Mutations in a minibinder against a bacterial UPF0175 family protein

Target, a bacterial UPF0175 family protein (possibly one domain of it): MTTVQIELPDEVVTLIGSEQKVREEAKEALVLNLVRKGAISRAKAAELLGMSLWDLPQLLARYEIPWFHYRKLDVEADLEMLRRRRG

Starting binder: MSERERRLQEIFEQALEAALEFLEGLLESGEADEDAEEFSPEENEEAERVFEAAMRALLEELRQQ

A model of the two together, with the target as the first chain:
Amino acid sequence: MTTVQIELPDEVVTLIGSEQKVREEAKEALVLNLVRKGAISRAKAAELLGMSLWDLPQLLARYEIPWFHYRKLDVEADLEMLRRRRG
Amino acid sequence: MSERERRLQEIFEQALEAALEFLEGLLESGEADEDAEEFSPEENEEAERVFEAAMRALLEELRQQ
């Protein structure tokens, strides 16, 4: 676990609502931007955010990321993860 | 989290696995363009249909328990 400190304009904090909300939303936005870039799979994003795959579609919709827009590498990664959980 | 929620999560994961196995099968059969990074819109739509069918079947199985 790594903590990164950044300076933000006061207005950004006010518009979002609180420092805690800024921290939560920044983590989501950064991880989902990695999905949008094709740097990580959907299953990996759920792992990084500490949420189930069941909860992830709702979040992806907020960021306008379609679930069934798979890259070939993403299929392999997500299948490996799902099969490992099955045991 | 409740037992029902845990079972629903398992069903979601099983349905997703079925859809991804369909996509993997396209690669293995040679039907998918080997040089493209992404599956086509049509291939992704079919995977979504596989996912939806699997979800329906598994949810019906759960209701019968």

All structures and binding effects described here were predicted by computation, and none was measured.

1. A36E+N44E changed the binder's loop and second helix. A36 had made a backbone hydrogen bond to target K72, while N44 had touched target F68 and H69 and hydrogen-bonded to the backbone of H69 and Y70. Against the starting design, the pair was predicted to give a poorer binder. E36 kept its bond, but E44 bonded only to target H69, and binder F39 lost its backbone bond to target Y70. Glutamate lacks an amide's hydrogen-bond donor, which may have made it a worse partner for this stretch of backbone.

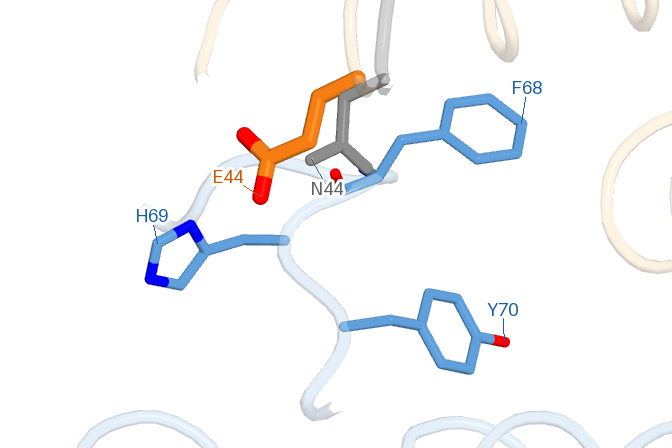
N44E beside target F68, H69 and Y70, with the old side chain gray, the new one orange and target residues blue. These views use one predicted model apiece and draw its polar contacts as dashes; the text goes by what most predictions agree on, which may be fewer bonds.

2. E17F+A19Q+E48R was also made on the starting design, where E17 had formed salt bridges with target R83 and R86, and A19 and E48 had rested against target F68. The variant's predicted hold on the target was far looser. It could not be placed reliably, so its contacts were unknown. Lost charge pairing or crowding around target F68 could have been responsible.

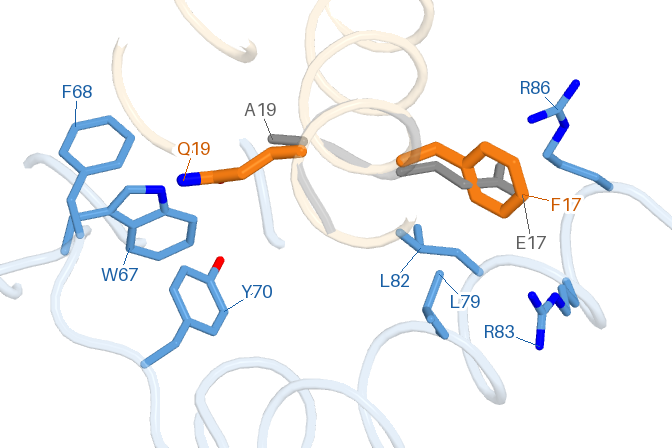
E17F+A19Q with target W67, F68, Y70, L79, L82, R83 and R86.

3. E38D shortened an acidic loop residue that had hydrogen-bonded to target H69 and lain against R71. The binder bearing it was expected to stick about as well as the starting design, and the mutation was not kept. D38 only grazed target residues H69 to K72, suggesting that the longer side chain's contacts had added little.

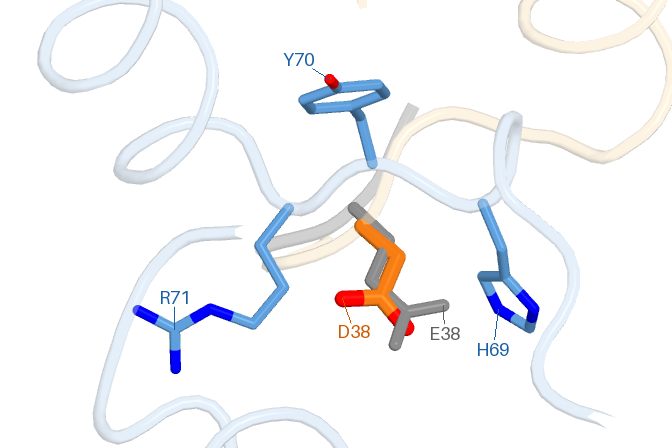
E38D near target H69, Y70 and R71.

4. L27Y+E34V+A47R altered both helices and the loop. L27 had leaned on target K72, E34 had brushed the same lysine, and A47 had met target F68. Against the starting design, these mutations were predicted to leave a much poorer binder. No dependable complex emerged. A long, charged arginine may have fitted badly where alanine met the aromatic ring, although its effect was not isolated.

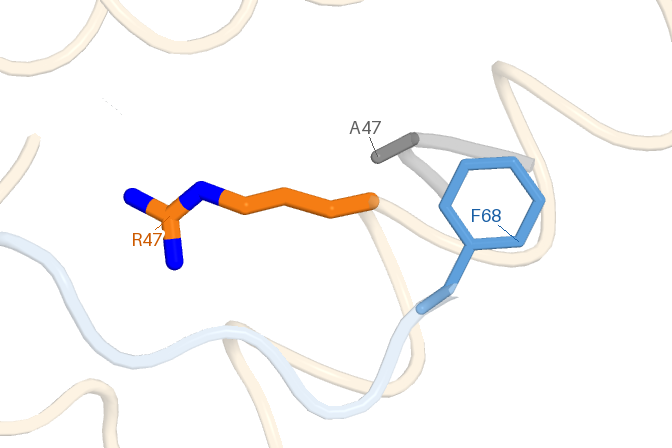
A47R beside target F68.

5. E38D+N44Q+E48K changed three residues facing the target's loop. E38 had contacted target H69 and R71, N44 had engaged target F68 through Y70, and E48 had touched target F68. Judged against the starting design, the variant's computed hold was firmer, and it became the best design so far. D38 hydrogen-bonded to target H69, Q44 to the backbone of target Y70, and K48 stayed on target F68. Binder L16 gained contact with target Y70 as binder F39 lost it. Since E38D alone had been neutral, the gain probably involved N44Q, E48K or the combination.

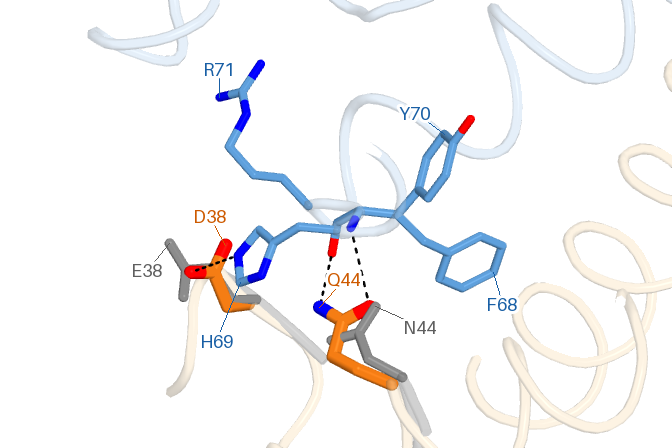
E38D+N44Q alongside target F68, H69, Y70 and R71.

6. Q14R+A47I+F51M replaced Q14, a first-helix residue without a steady partner, and two second-helix residues. A47 had touched target F68, and F51 had lain against target W67 and F68. This binder was predicted to stick far worse than the best design so far. Its position on the target was uncertain. A branched side chain at 47 or the loss of the ring at 51 could have spoiled the fit around the target's aromatic pair.

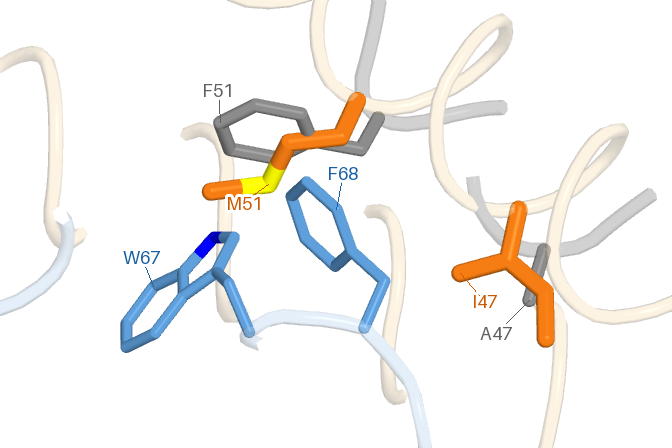
A47I+F51M next to target W67 and F68.

7. A19Q+L23P+F51Q exchanged three nonpolar residues. A19 had contacted target F68, L23 target Y70 and V75, and F51 target W67 and F68. Against the best design so far, the set was predicted to make a much poorer binder. There was no reliable bound arrangement to inspect. Proline may have disrupted the first helix, and the glutamines would have brought polar groups to a hydrophobic surface.

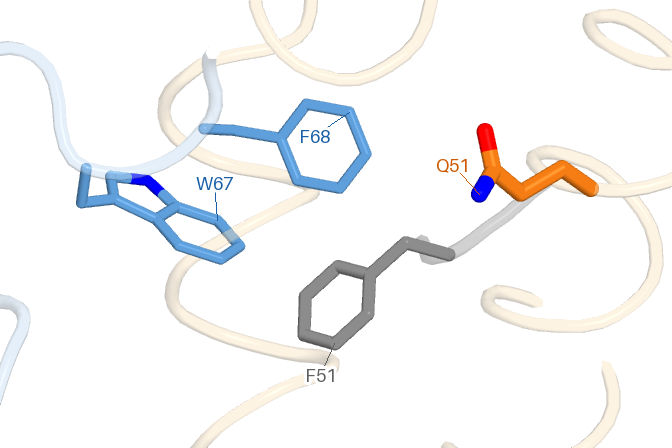
F51Q laid onto the earlier design's pose, with target W67 and F68.

8. L23M+L27I+M55Y changed two first-helix leucines and a second-helix methionine. L23 had touched target Y70 and V75, L27 had met target K72, and M55 had skimmed target W54. The variant's modelled hold was firmer than that of design 5, and all three mutations were carried forward. M23 kept leucine's partners and also reached target F68, while I27 and Y55 contacted what their predecessors had. Binder D38 also settled against target H69. Methionine's longer, flexible chain was a plausible source of the gain, though it was not tested alone.

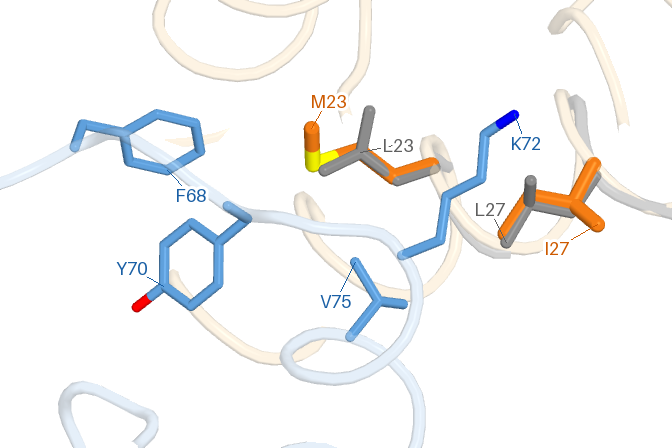
L23M+L27I with target F68, Y70, K72 and V75.

9. Q14E+M23L+Q44N restored two starting residues and added an acid at a position with no steady contact. M23 had spanned target F68, Y70 and V75, and Q44 had touched target H69 and bonded to the Y70 backbone. The resulting binder was expected to stick far worse than design 8. N44 kept glutamine's contacts, but L23 fell short of target F68. Binder L16 also lost target Y70, and binder F51 lost target W67. Poorer coverage of these rings likely outweighed the restored backbone bond between binder F39 and target Y70.

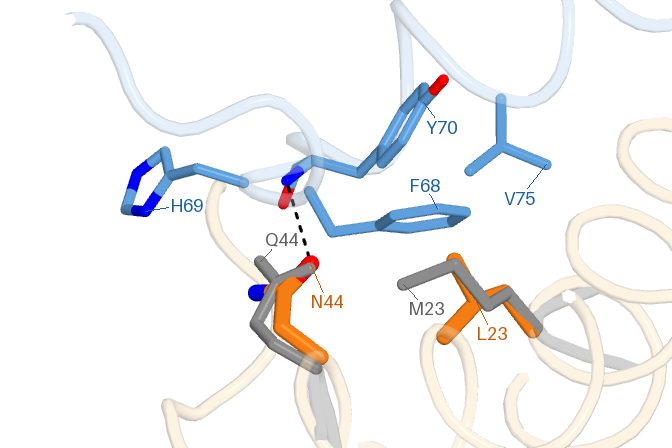
M23L+Q44N beside target F68, H69, Y70 and V75.

10. D38E+Q44N+Y55F altered the loop and second helix. D38 had bonded to target H69, Q44 had engaged target H69 and Y70, and Y55 had grazed target W54. Against the best design so far, the mutations were predicted to leave a poorer binder. All three new residues added contacts: E38 with target R71, N44 with target F68, and F55 with target W54. However, binder L16, M23 and F51 lost target Y70, F68 and W67, respectively, and that packing seemed to matter more than the local gains.

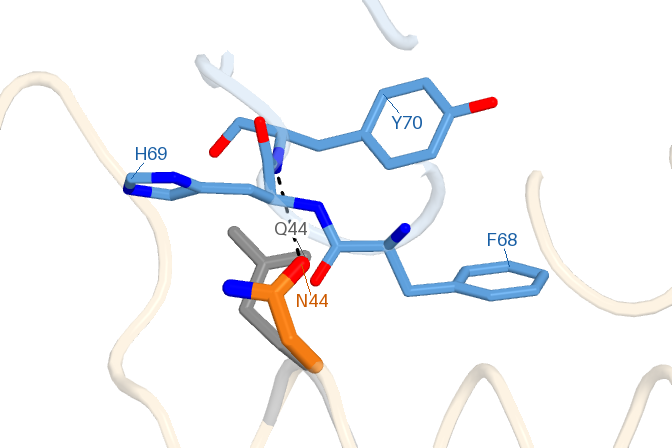
Q44N near target F68, H69 and Y70.

11. L8K put a charge early in the first helix, where leucine had rested on target W54. Judged against the best design so far, the variant's predicted hold was neither clearly firmer nor looser, and design 8 was retained. K8 made only glancing contact with the tryptophan, so close packing from this peripheral position appeared dispensable.

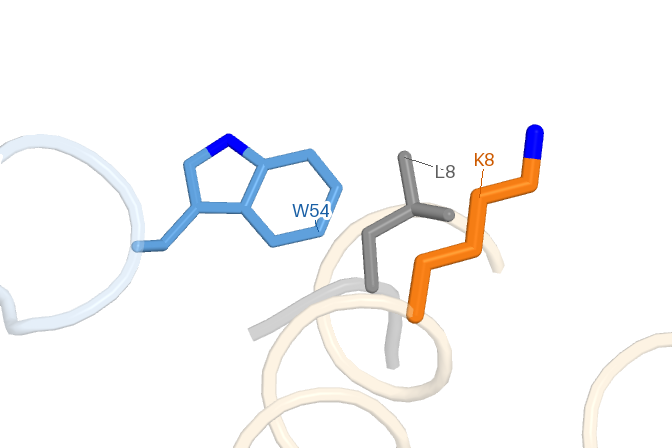
L8K beside target W54.

12. M23L+Q44N+K48Q changed residues in both helices. M23 had touched target F68, Y70 and V75, Q44 target H69 and Y70, and K48 target F68. The binder bearing these mutations was computed to stick far worse than the best design so far. N44 and Q48 both touched target F68, but L23 and binder A47 did not. Binder L16 and F51 again lost target Y70 and W67, respectively. The resemblance to design 9 pointed to the shared M23L+Q44N pair, without separating its two parts.

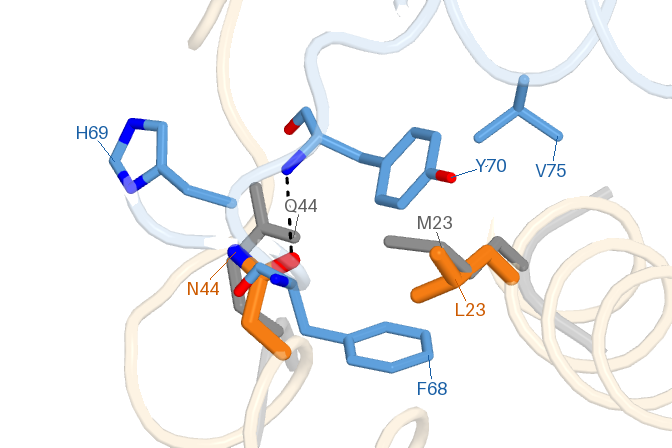
M23L+Q44N with target F68, H69, Y70 and V75.

13. L16Q+E24W changed two first-helix residues. L16 had sat among target W67, Y70 and L82, while E24 had touched target L79 and formed a salt bridge with R83. Against the best design so far, the pair was predicted to yield a much poorer binder. Q16 hydrogen-bonded to target Y70 but lost W67. W24 lay against target V75, E76 and L79, and binder M23 lost target F68. The new contacts apparently could not offset a polar group in a hydrophobic site, the missing salt bridge, or both.

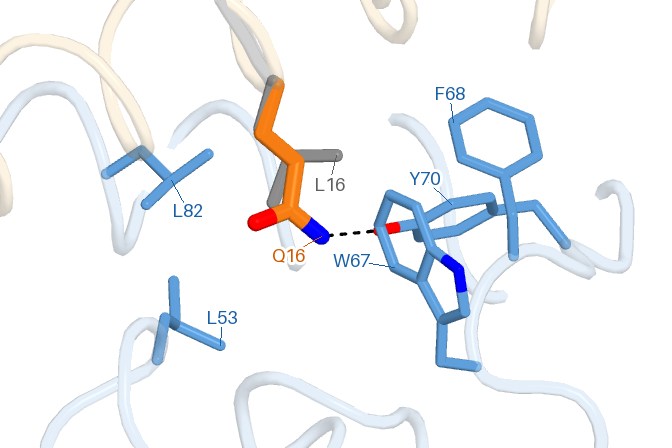
L16Q among target L53, W67, F68, Y70 and L82.

14. L16M exchanged the same leucine, which had contacted target W67, Y70 and L82, for an unbranched hydrophobic residue. Judged against the best design so far, the variant's modelled hold was far looser. M16 kept those partners and added target F68, but binder M23 lost that ring and binder E24 lost its salt bridge to target R83. Leucine's branched shape, which glutamine also lacked, probably mattered beyond its hydrophobicity.

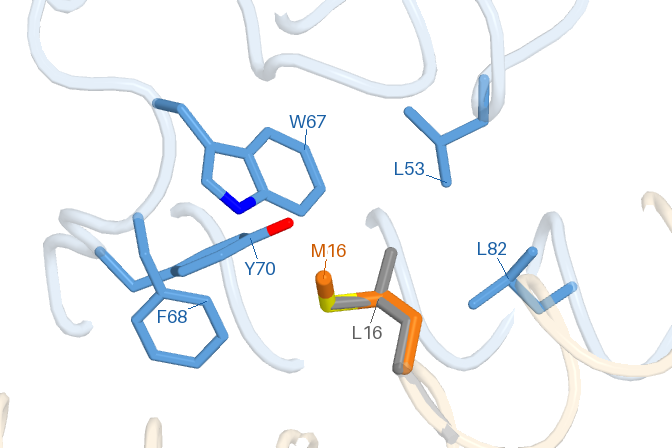
L16M among target L53, W67, F68, Y70 and L82.

15. A19T enlarged a first-helix alanine that had sat against target F68. The binder bearing it was predicted to stick worse than the best design so far. T19 still touched the ring, but binder M23 no longer did. The extra bulk may have hindered close packing, in keeping with the poor predictions for both designs containing A19Q.

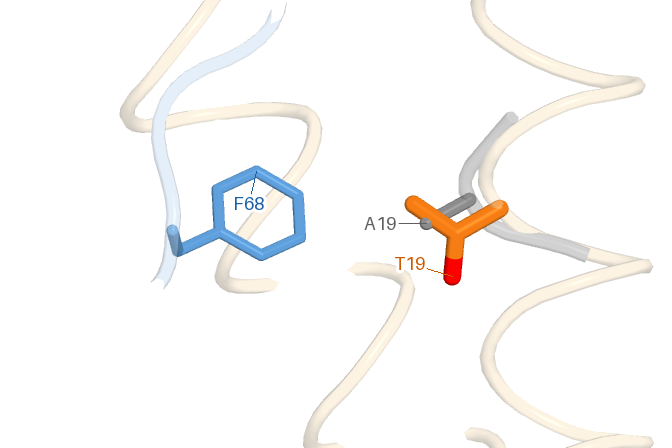
A19T next to target F68.

16. E34P replaced a loop glutamate that had only brushed target K72. Against design 8, it was predicted to make a better binder, and it was carried forward. P34 touched the lysine just as lightly, so contacts did not explain the gain. Proline restricts the backbone and may have steadied the loop in a shape suited to the target.

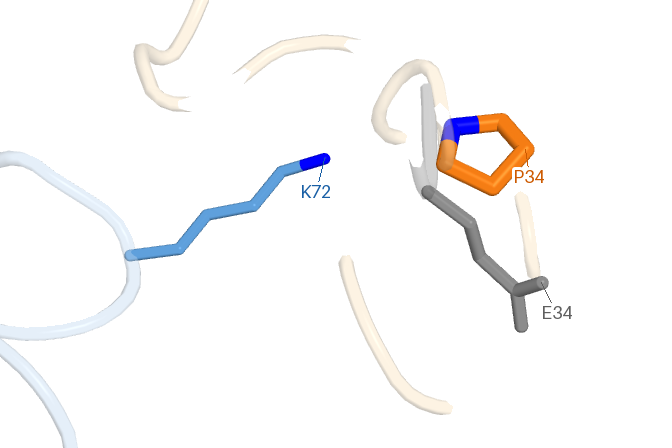
E34P near target K72.

17. P41D changed a proline at the start of the second helix that had no lasting contact with the target. Judged against design 16, the variant's computed hold was about the same, and the mutation was not kept. D41 likewise found no steady partner. Both residues are common at the beginning of helices, which may explain the tolerance.

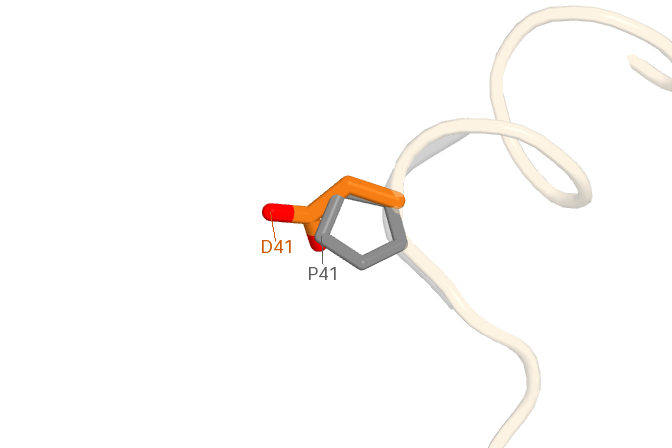
P41D, with no target residue close enough to be drawn.

18. E13D+L62Y changed one residue in each helix. E13 had touched target L82 and formed a salt bridge with R85, whereas L62 had no steady contact. The binder bearing the pair was expected to stick better than design 16, and it became the best design so far. D13 kept target L82 but lost the salt bridge, Y62 found no steady partner, and binder E5 gained contact with target W54. These changes offered no clear explanation, and neither mutation could be credited alone.

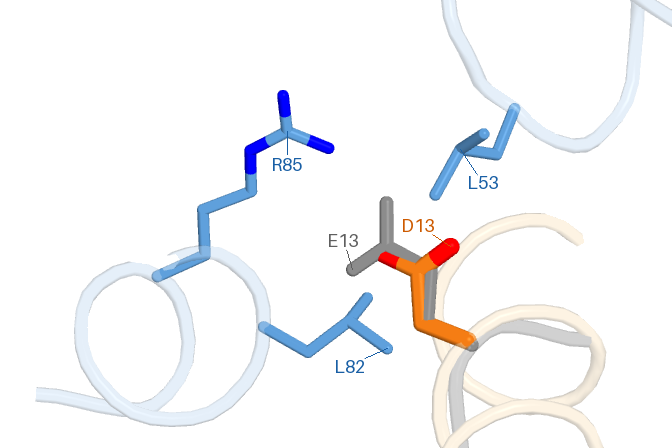
E13D with target L53, L82 and R85.

19. F39Y added a hydroxyl to a loop phenylalanine that had lain against target R71, K72 and V75. Against the best design so far, it was predicted to leave binding essentially unchanged, and it was not kept. Y39 had the same partners, and binder D38 gained a backbone hydrogen bond to target K72. The ring common to both residues probably supplied the useful packing.

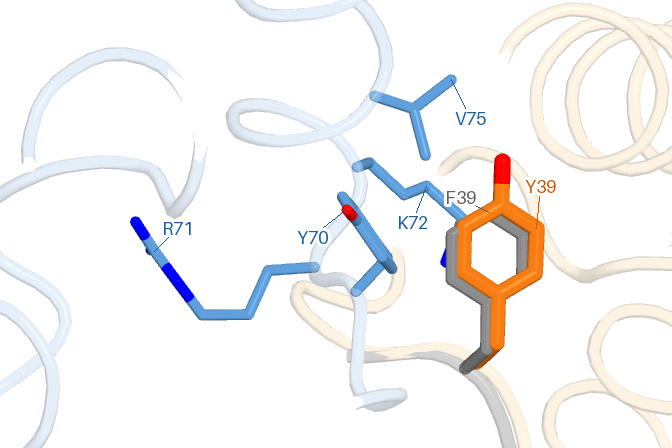
F39Y beside target Y70, R71, K72 and V75.

Design 18 was the best overall and was predicted to bind far better than the starting design, with a confidently modelled interface. It carried E13D+L23M+L27I+E34P+E38D+N44Q+E48K+M55Y+L62Y.

Final binder: MSERERRLQEIFDQALEAALEFMEGLIESGEADPDAEDFSPEEQEEAKRVFEAAYRALLEEYRQQ

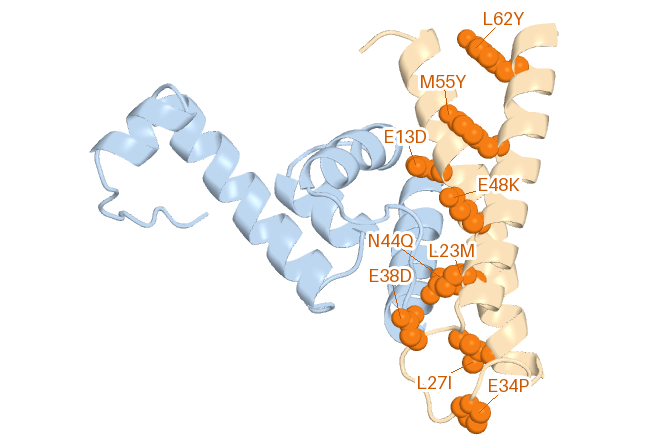
The final complex, with the target pale blue, the binder pale orange and side chains that differ from the start as orange spheres.

The predictions favored a closely fitted hydrophobic surface around the target's loop residues W67, F68 and Y70. On the binder, that meant leucine at 16, methionine at 23, small alanines at 19 and 47, and phenylalanine at 51, although only positions 16 and 19 were tested singly. Contact between binder M23 and target F68 was a useful sign, since every design that lost it was predicted to bind worse. Binder F12 and L20, never mutated, extended this surface toward target L53 and W54 on one side and V75 and L79 on the other.

Around that core, the favored binder paired E17 and E21 with target R83, and E17 also with target R86. It placed Q44 against the backbone of target Y70, D38 against target H69 and K48 against target F68. Its loop carried proline at 34 and an aromatic ring at 39, and held target K72 through backbone hydrogen bonds. Binder positions 8 and 41 tolerated the charged residues tried.

The predictions argued against replacing binder L16, enlarging A19, or restoring L23 and N44 together. Less directly, they disfavored bulk at 47, loss of the ring at 51, an acid at 44 and proline at 23. Extra contacts at a mutated residue brought no predicted benefit overall when neighboring binder residues lost their packing against target W67 or F68.